Biochemist: What surface does this antibody Fv cover on its target, a bacterial NADPH-dependent FMN reductase?

The target sequence is: MDIISLCGSLRRHSLNRMLLELAGECLPPQATMQVCDWRALPPLDADLLATGMPESVHQLRERIRRADAIVLATPEYNFSIPGMFKNALDWISRGDDQPFRHKPVALVSASPGPLGGARVQYELRKVLQCMEADVLARPEVFVGQAAQKFDSQGLCTDAATRSFVTAQMQALGRLVAQHRRLHDSAQIPGLHD

The starting Fv is: VH: QVQLVQSGAEVKKPGASVKVSCKASGYTFTRLYIEWVRQAPRQGLEWMGEIWVRFGDTRLNQKFKDRVTMTRDTSTSTVYMELSSLRSEDTAVYYCARDNPYFGMDYWGQGTLVTVSS VL: DIVMTQTPLSLSVTPGQPASISCRSSQSAKLDPFTEYLYWYLHKPGQPPQLLIYEVSKRLSGVPDRFSGSGSGTDFTLKISRVEAEDVGVYYCMQEGPLTLTFGGGTKVEIK

This is the structural model for those sequences.
Amino acid sequence: MDIISLCGSLRRHSLNRMLLELAGECLPPQATMQVCDWRALPPLDADLLATGMPESVHQLRERIRRADAIVLATPEYNFSIPGMFKNALDWISRGDDQPFRHKPVALVSASPGPLGGARVQYELRKVLQCMEADVLARPEVFVGQAAQKFDSQGLCTDAATRSFVTAQMQALGRLVAQHRRLHDSAQIPGLHD
Amino acid sequence: QVQLVQSGAEVKKPGASVKVSCKASGYTFTRLYIEWVRQAPRQGLEWMGEIWVRFGDTRLNQKFKDRVTMTRDTSTSTVYMELSSLRSEDTAVYYCARDNPYFGMDYWGQGTLVTVSS
Amino acid sequence: DIVMTQTPLSLSVTPGQPASISCRSSQSAKLDPFTEYLYWYLHKPGQPPQLLIYEVSKRLSGVPDRFSGSGSGTDFTLKISRVEAEDVGVYYCMQEGPLTLTFGGGTKVEIK
Repeated sequence: MDIISLCGSLRRHSLNRMLLELAGECLPPQATMQVCDWRALPPLDADLLATGMPESVHQLRERIRRADAIVLATPEYNFSIPGMFKNALDWISRGDDQPFRHKPVALVSASPGPLGGARVQYELRKVLQCMEADVLARPEVFVGQAAQKFDSQGLCTDAATRSFVTAQMQALGRLVAQHRRLHDSAQIPGLHD
Repeated sequence: QVQLVQSGAEVKKPGASVKVSCKASGYTFTRLYIEWVRQAPRQGLEWMGEIWVRFGDTRLNQKFKDRVTMTRDTSTSTVYMELSSLRSEDTAVYYCARDNPYFGMDYWGQGTLVTVSS
Repeated sequence: DIVMTQTPLSLSVTPGQPASISCRSSQSAKLDPFTEYLYWYLHKPGQPPQLLIYEVSKRLSGVPDRFSGSGSGTDFTLKISRVEAEDVGVYYCMQEGPLTLTFGGGTKVEIK
């Protein structure tokens, strides 16, 4: 199972990058995760798009299209998606296809406050519904008071957080397997007449 | 004790490639990023790129992106930086540094002199 | 692209006297609304670079309190309250941007 992850923070060292590190430790067997960097994408502009989609956008869209699942980790800015991360999602949605269509997606978020990014995740579910993604319903992972849950090397020291992320990564794996079975059934001749 | 030990000095001809190793010890190798920084003679420090050791993903200075490859081997706690199509202006001391999520590049390797000459 | 300009390029200081190094960036050091990612490094002769200051003004553990960082936005300063012989070397500011880490050109500090 090949997972592509995106972090909504511009920082190299954010709580949400540390949370992706934890997700990488908690993957089911035979799963791999790679981080996809979107931070070089320009602001979405109809004039720019009319001259041709930037190569960086093409590459990001292709990596998402090829992945078995996506993990999105994001901070919450003003109760919502960070502006530059929303811009990246907007670029991904441009084109004749939707790389996120039917894509299994897990959402995680970390914040210093008690809600752990719960509000941003529901904003993301709305965006991903528009992009036709298959967002994992449960378990939800909201890491509140997150500065206290990672040590000076970015290791998660909170057993409950580790358990929730492990359960979510396992559930993501089951969702991918379910999608593979549906795809394989659709390829059997005569079943859909 | 945190240590970063780099491979020895190398002399290369223009057009060749060089691969510098950096072996880390004294901390959990996969938890932190490794940065590569170089210094050419009579010049300042120049960031070349970084590797997210856990995932193997890299972020490269645009100046080098088509000539530099960064990899790691988690079984030996070693990162590698390979610079191809060498030019005389690539003569420099090449450093690896551990990037701490709170403090920045807090531990550095001893440096590797790469000399590019005909 | 971020451009970092340090002044002066070199500085000769009588031992025990203060030194001040300026760093100006073409771009704000804020990557989020709360934190500025500006660092100071010292490169002593015959040694690898060493980190002194992170987040504009925070000293790394083991760095003497005669080193202090200050500034905001695009203008930053490293001060050495009393220069000692072991402080000789080249000082670099460094900024974390969204795409790159960018060093200043360096300031050489020497003892008179």

Structural biologist: It covers a basic loop carrying R11, R12 and H13, a helix presenting R17, M18, E21 and E25, a strand with M33 and V35, and loops around R39 and S152. Binder residues carry a VH or VL prefix, and numbering is sequential along each chain. None of these binders has been made or tested; all structures and binding effects are predictions.

Biochemist: VH Y33 in CDR-H1 rests against target H13 and hydrogen-bonds to R17. Is binding worse or better with VH Y33E?

Structural biologist: Neither; predicted binding is about unchanged, so the start remains the incumbent, our best design so far. Glutamate keeps the H13 contact and forms salt bridges with target R12 and R17, which may only compensate for losing the ring.

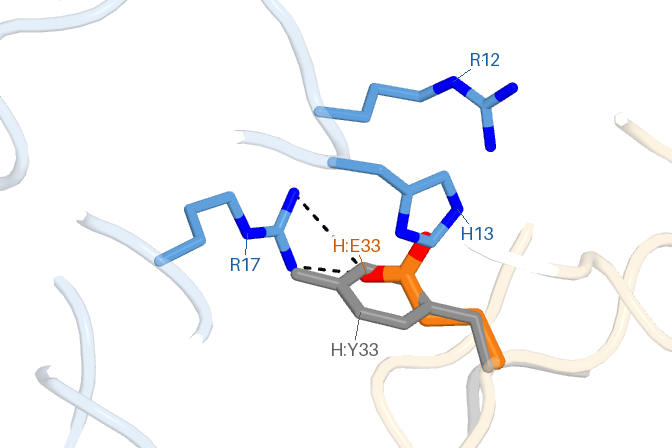
VH Y33E beside target R12, H13 and R17, with the old side chain gray, the new one orange and target residues blue. Here and below, any dashes link polar atoms that lie close in one sampled model; the text counts only contacts that most of the models share.

Biochemist: VH D57 in CDR-H2 touches target V35 and hydrogen-bonds to its backbone. If we swap in VH D57N, does the binder hold on any differently?

Structural biologist: Yes, it is predicted to hold on far better, and this becomes the incumbent. Asparagine makes the same contacts, so they don't explain the gain. Possibly a neutral amide is cheaper to bury against the strand than a carboxylate.

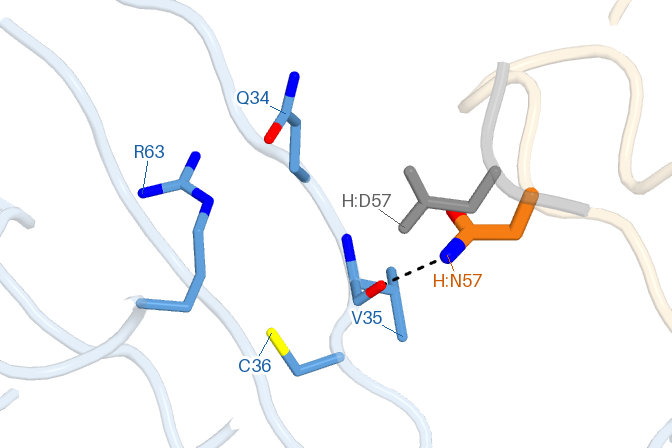
VH D57N with target Q34, V35, C36 and R63.

Biochemist: In that design, VH R31 forms a salt bridge with target E25 and touches L155. Does VH R31H improve affinity?

Structural biologist: No, computed affinity is steady, and the incumbent stays. Histidine touches both residues and hydrogen-bonds to E25, while VL L31 loses contact with target R11. The hydrogen bond seems an adequate replacement for the salt bridge.

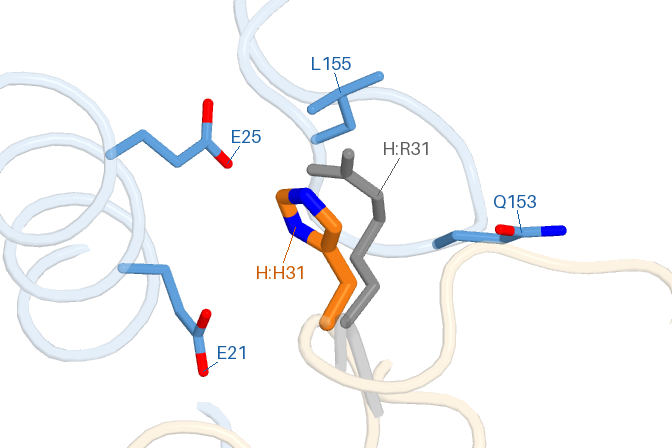
VH R31H with target E21, E25, Q153 and L155.

Biochemist: VH F103 in CDR-H3 lies against target S152. Does VH F103T cost us anything in binding?

Structural biologist: No cost; modelled binding holds, though without a gain we keep phenylalanine. Threonine makes no lasting target contact, suggesting that the ring contributes little.

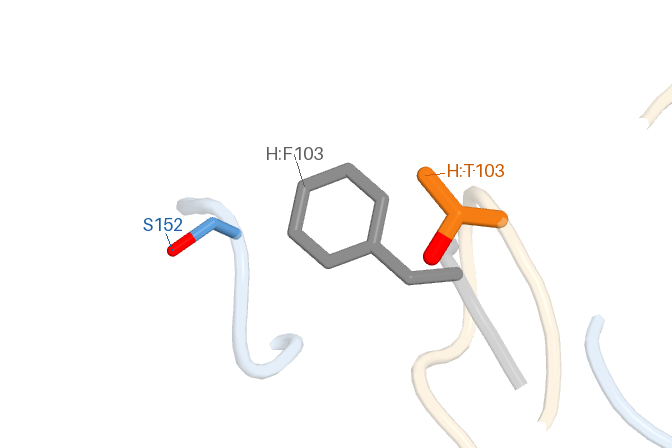
VH F103T with target S152.

Biochemist: VH R54 lies along target E21 and E25, forming salt bridges with both. Would VH R54G bind better or worse than the incumbent?

Structural biologist: Neither; the prediction is about the same, and arginine stays. Glycine has no stable contact, and VH Y33 loses a hydrogen bond to the target R12 backbone. Perhaps those salt bridges barely repay the cost of desolvating and ordering arginine.

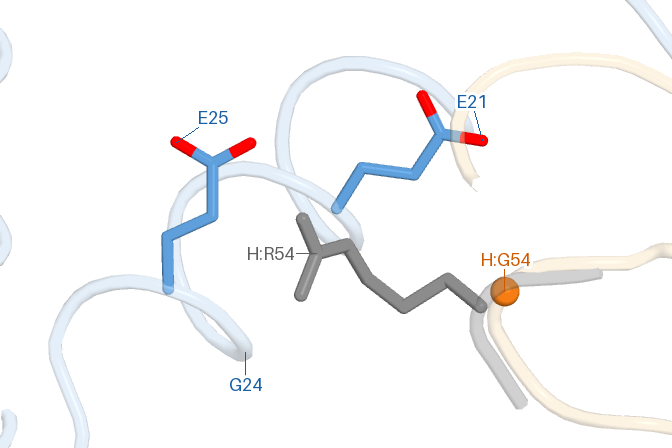
VH R54G with target E21, G24 and E25.

Biochemist: This step returns to VH R31, against target E25 and L155. Is the binder worse after VH R31K?

Structural biologist: No, it is expected to bind about the same, and the incumbent stands. Lysine pairs with target E21 and E25 and still touches L155. Among other shifts, VH R54 loses its bridge to E21 and VH E35 its bridge to target R12, so gains and losses may cancel.

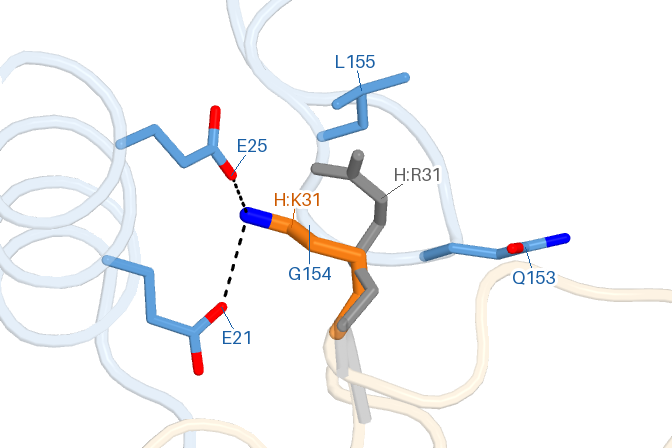
VH R31K with target E21, E25 and Q153 to L155.

Biochemist: VH N100 in CDR-H3 hydrogen-bonds to the backbone of target S152. Is binding worse or better with VH N100F?

Structural biologist: Worse in the prediction, so asparagine stays. Phenylalanine meets target M18, S152 and G154, but the hydrogen bond goes and VH P101 leaves target Q153. Despite new contacts elsewhere, a small polar residue probably suits this stretch of backbone better.

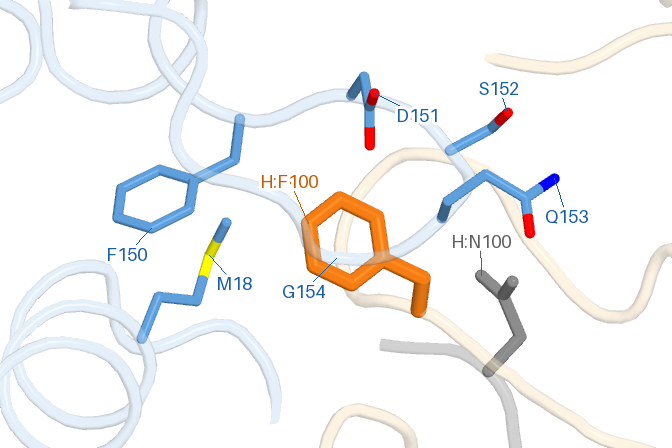
VH N100F with target M18 and the loop from F150 to G154.

Biochemist: VL L31 in CDR-L1 leans on target R11. With VL L31W, does the binder hold on any differently?

Structural biologist: Not really; computed binding is much as before, and we keep leucine. Tryptophan also leans on R11, and VH P101 picks up target S152. The extra bulk apparently finds little more to grip.

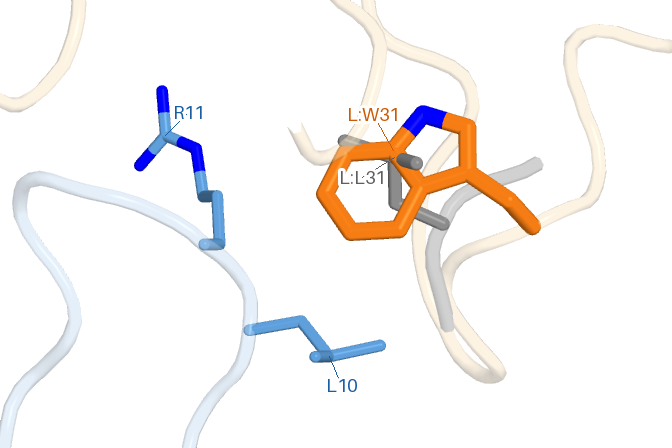
VL L31W with target L10 and R11, the old binder overlaid on the new pose.

Biochemist: VL Y37, also in CDR-L1, touches target R11 and hydrogen-bonds to it. Does VL Y37E improve affinity?

Structural biologist: Yes, predicted affinity improves greatly, giving a new incumbent. Glutamate stays against R11 and forms a salt bridge, so charge complementarity is the likely reason. Neighbouring contacts shift too: the VH N100 backbone hydrogen-bonds to target H13, while VH Y33 loses touch with that histidine.

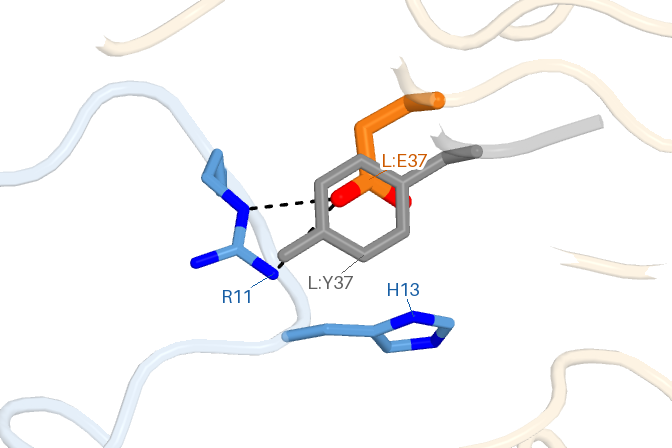
VL Y37E with target R11 and H13.

Biochemist: VH L32 in CDR-H1 now only grazes target E21 and Q153. Does VH L32G cost us any binding?

Structural biologist: No, it gains binding in the model and is carried forward. The glycine backbone hydrogen-bonds to E21. Removing a little-used side chain may let the main chain approach the helix, outweighing the salt bridges lost between VH R31 and target E25 and between VH R54 and target E21.

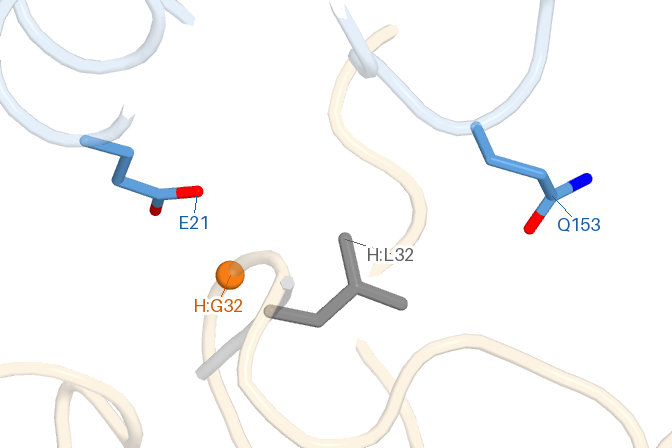
VH L32G with target E21 and Q153.

Biochemist: VH W52 in CDR-H2 sits against target R17, E21 and V35, with a hydrogen bond to E21. Would VH W52I bind better or worse than the incumbent?

Structural biologist: Far worse, by prediction, so tryptophan stays. Isoleucine keeps no steady contact, and VH F55 loses target L20. The indole probably spans helix and strand while donating a hydrogen bond, which a smaller aliphatic side chain cannot do.

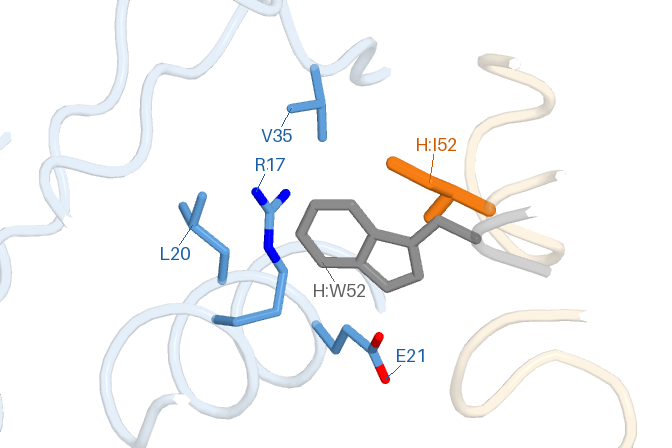
VH W52I with target R17, L20, E21 and V35.

Biochemist: VL D32 touches target Y77 and R11, forming a salt bridge with the latter. Is the binder worse after VL D32V?

Structural biologist: Yes, it is predicted to bind worse, and we keep aspartate. Valine makes no persistent contact, and VL L31 also loses R11. Removing a negative charge beside that arginine is the likely cost.

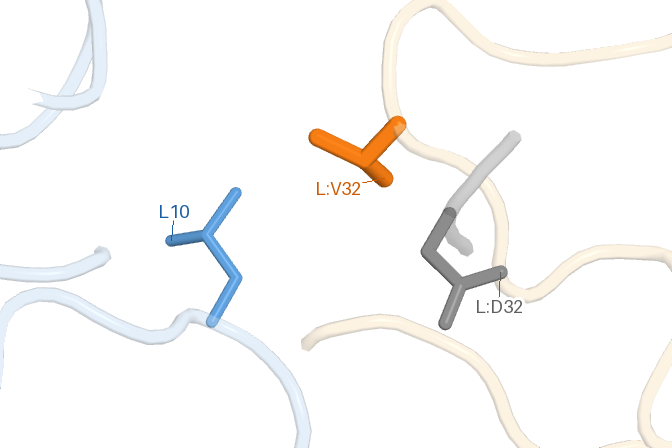
VL D32V with target L10, the old binder overlaid on the new pose.

Biochemist: VH R31 now pairs with target E21 and touches Q153, G154 and L155. In this setting, is binding worse or better with VH R31K?

Structural biologist: Neither; modelled binding is essentially unchanged, so arginine remains. Lysine bridges target E21 and E25 and keeps G154 and L155 but loses Q153, while VH T28 leaves L155. Either positive side chain appears to serve.

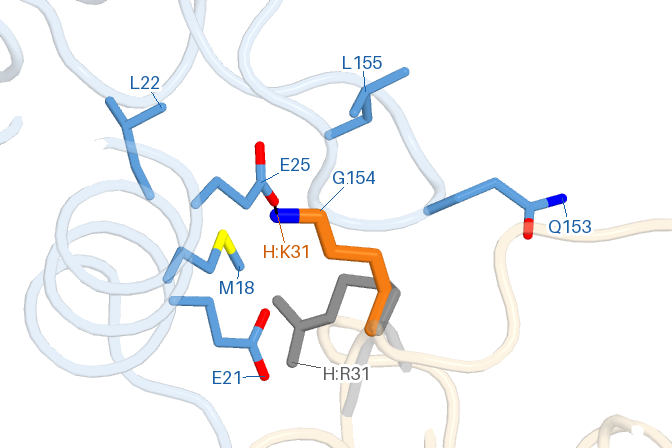
VH R31K with target residues including E21, E25, G154 and L155.

Biochemist: VH R54 still touches target E21 and E25, with a salt bridge to E25. If we swap in VH R54K, is the hold any different?

Structural biologist: Not really; the predicted hold is as before, and the incumbent stays. Lysine rests on target E21 and G24 without a salt bridge. As with glycine, the charge pairing here looks dispensable.

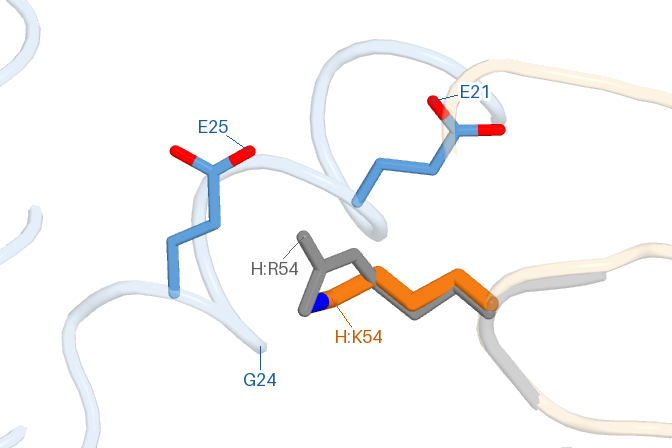
VH R54K with target E21, G24 and E25.

Biochemist: VL L99 in CDR-L3 contacts target R39 and A40. Does VL L99V improve affinity?

Structural biologist: No, expected affinity is steady, and leucine stays. The shorter valine reaches only A40, which suggests that the R39 contact is worth little.

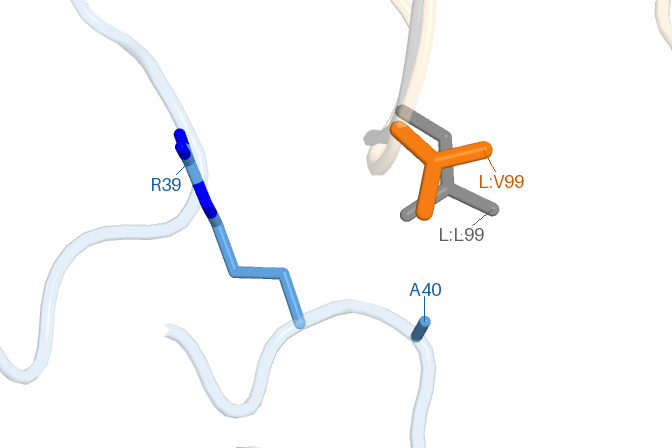
VL L99V with target R39 and A40.

Biochemist: VH F103 now just brushes target H13. Does the substitution VH F103Y cost us anything?

Structural biologist: No cost; computed binding holds, and the incumbent is unchanged. Tyrosine brushes H13 just as lightly. Together with threonine, this points to a position on the margin of the interface.

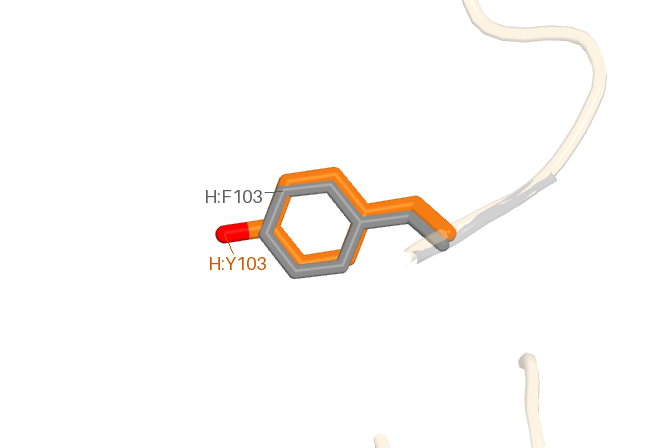
VH F103Y, with no target residue near enough to draw.

Biochemist: VH R59 in CDR-H2 lies against target R39, putting positive charges close together. Would VH R59Y bind better or worse than the incumbent?

Structural biologist: Worse, the prediction says, so arginine stays. Tyrosine removes that apparent repulsion and touches target D37 instead. However, VH E35 and VH D99 lose their salt bridges to target R12, while VH E50 gains one. Disturbing that network may outweigh any local relief.

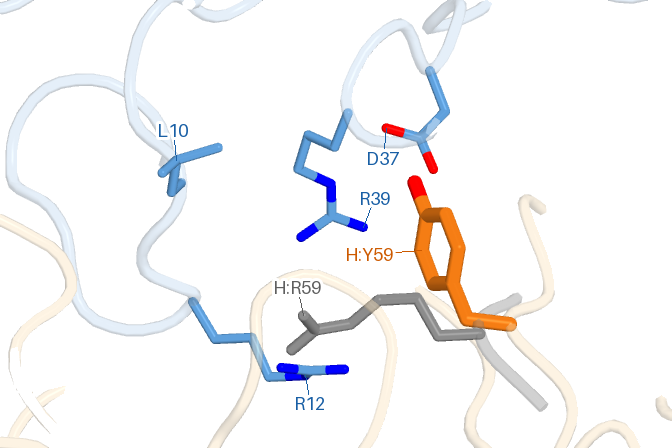
VH R59Y with target L10, R12, D37 and R39.

Biochemist: Which design comes out best overall?

Structural biologist: The one carrying VH D57N, VL Y37E and VH L32G. It is predicted to bind far better than the start, with a confidently modelled interface.

Its sequence is: VH: QVQLVQSGAEVKKPGASVKVSCKASGYTFTRGYIEWVRQAPRQGLEWMGEIWVRFGNTRLNQKFKDRVTMTRDTSTSTVYMELSSLRSEDTAVYYCARDNPYFGMDYWGQGTLVTVSS VL: DIVMTQTPLSLSVTPGQPASISCRSSQSAKLDPFTEELYWYLHKPGQPPQLLIYEVSKRLSGVPDRFSGSGSGTDFTLKISRVEAEDVGVYYCMQEGPLTLTFGGGTKVEIK

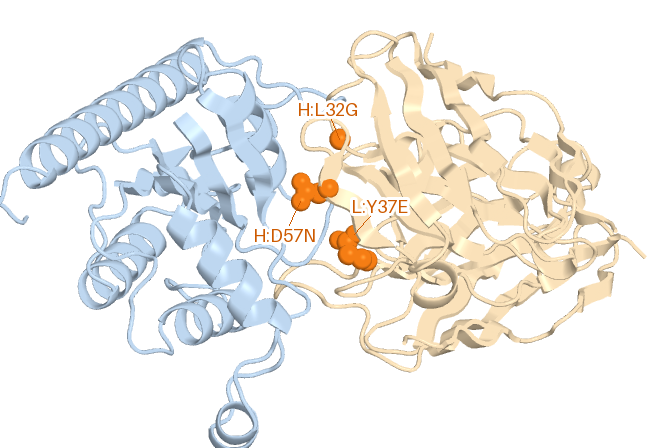
The whole final complex, with the target pale blue, the binder pale orange and side chains that differ from the start as orange spheres.

Biochemist: What does this target want from a binder?

Structural biologist: The predictions favor acidic side chains around its basic loop: VL D32 and VL E37 at target R11, and VH E35, VH D99 and VL E96 at target R12, though that second group is inferred from contacts without direct substitution. Across the helix and strand they favor tryptophan at VH 52, accompanied by the VH F55 ring, and a neutral amide at VH 57. Glycine suits VH 32, where the backbone reaches target E21. VH P101 and VH Y102 cover target M18 and the loop around S152.

VH 31, VH 33, VH 54, VH 103, VL 31 and VL 99 tolerate the substitutions tried without predicted gain, so an extra salt bridge or a larger ring is no guarantee. The predictions argue against trading VH W52 for a smaller aliphatic residue, replacing the VL D32 charge with a hydrophobic group, or placing an aromatic ring at VH 100 or VH 59.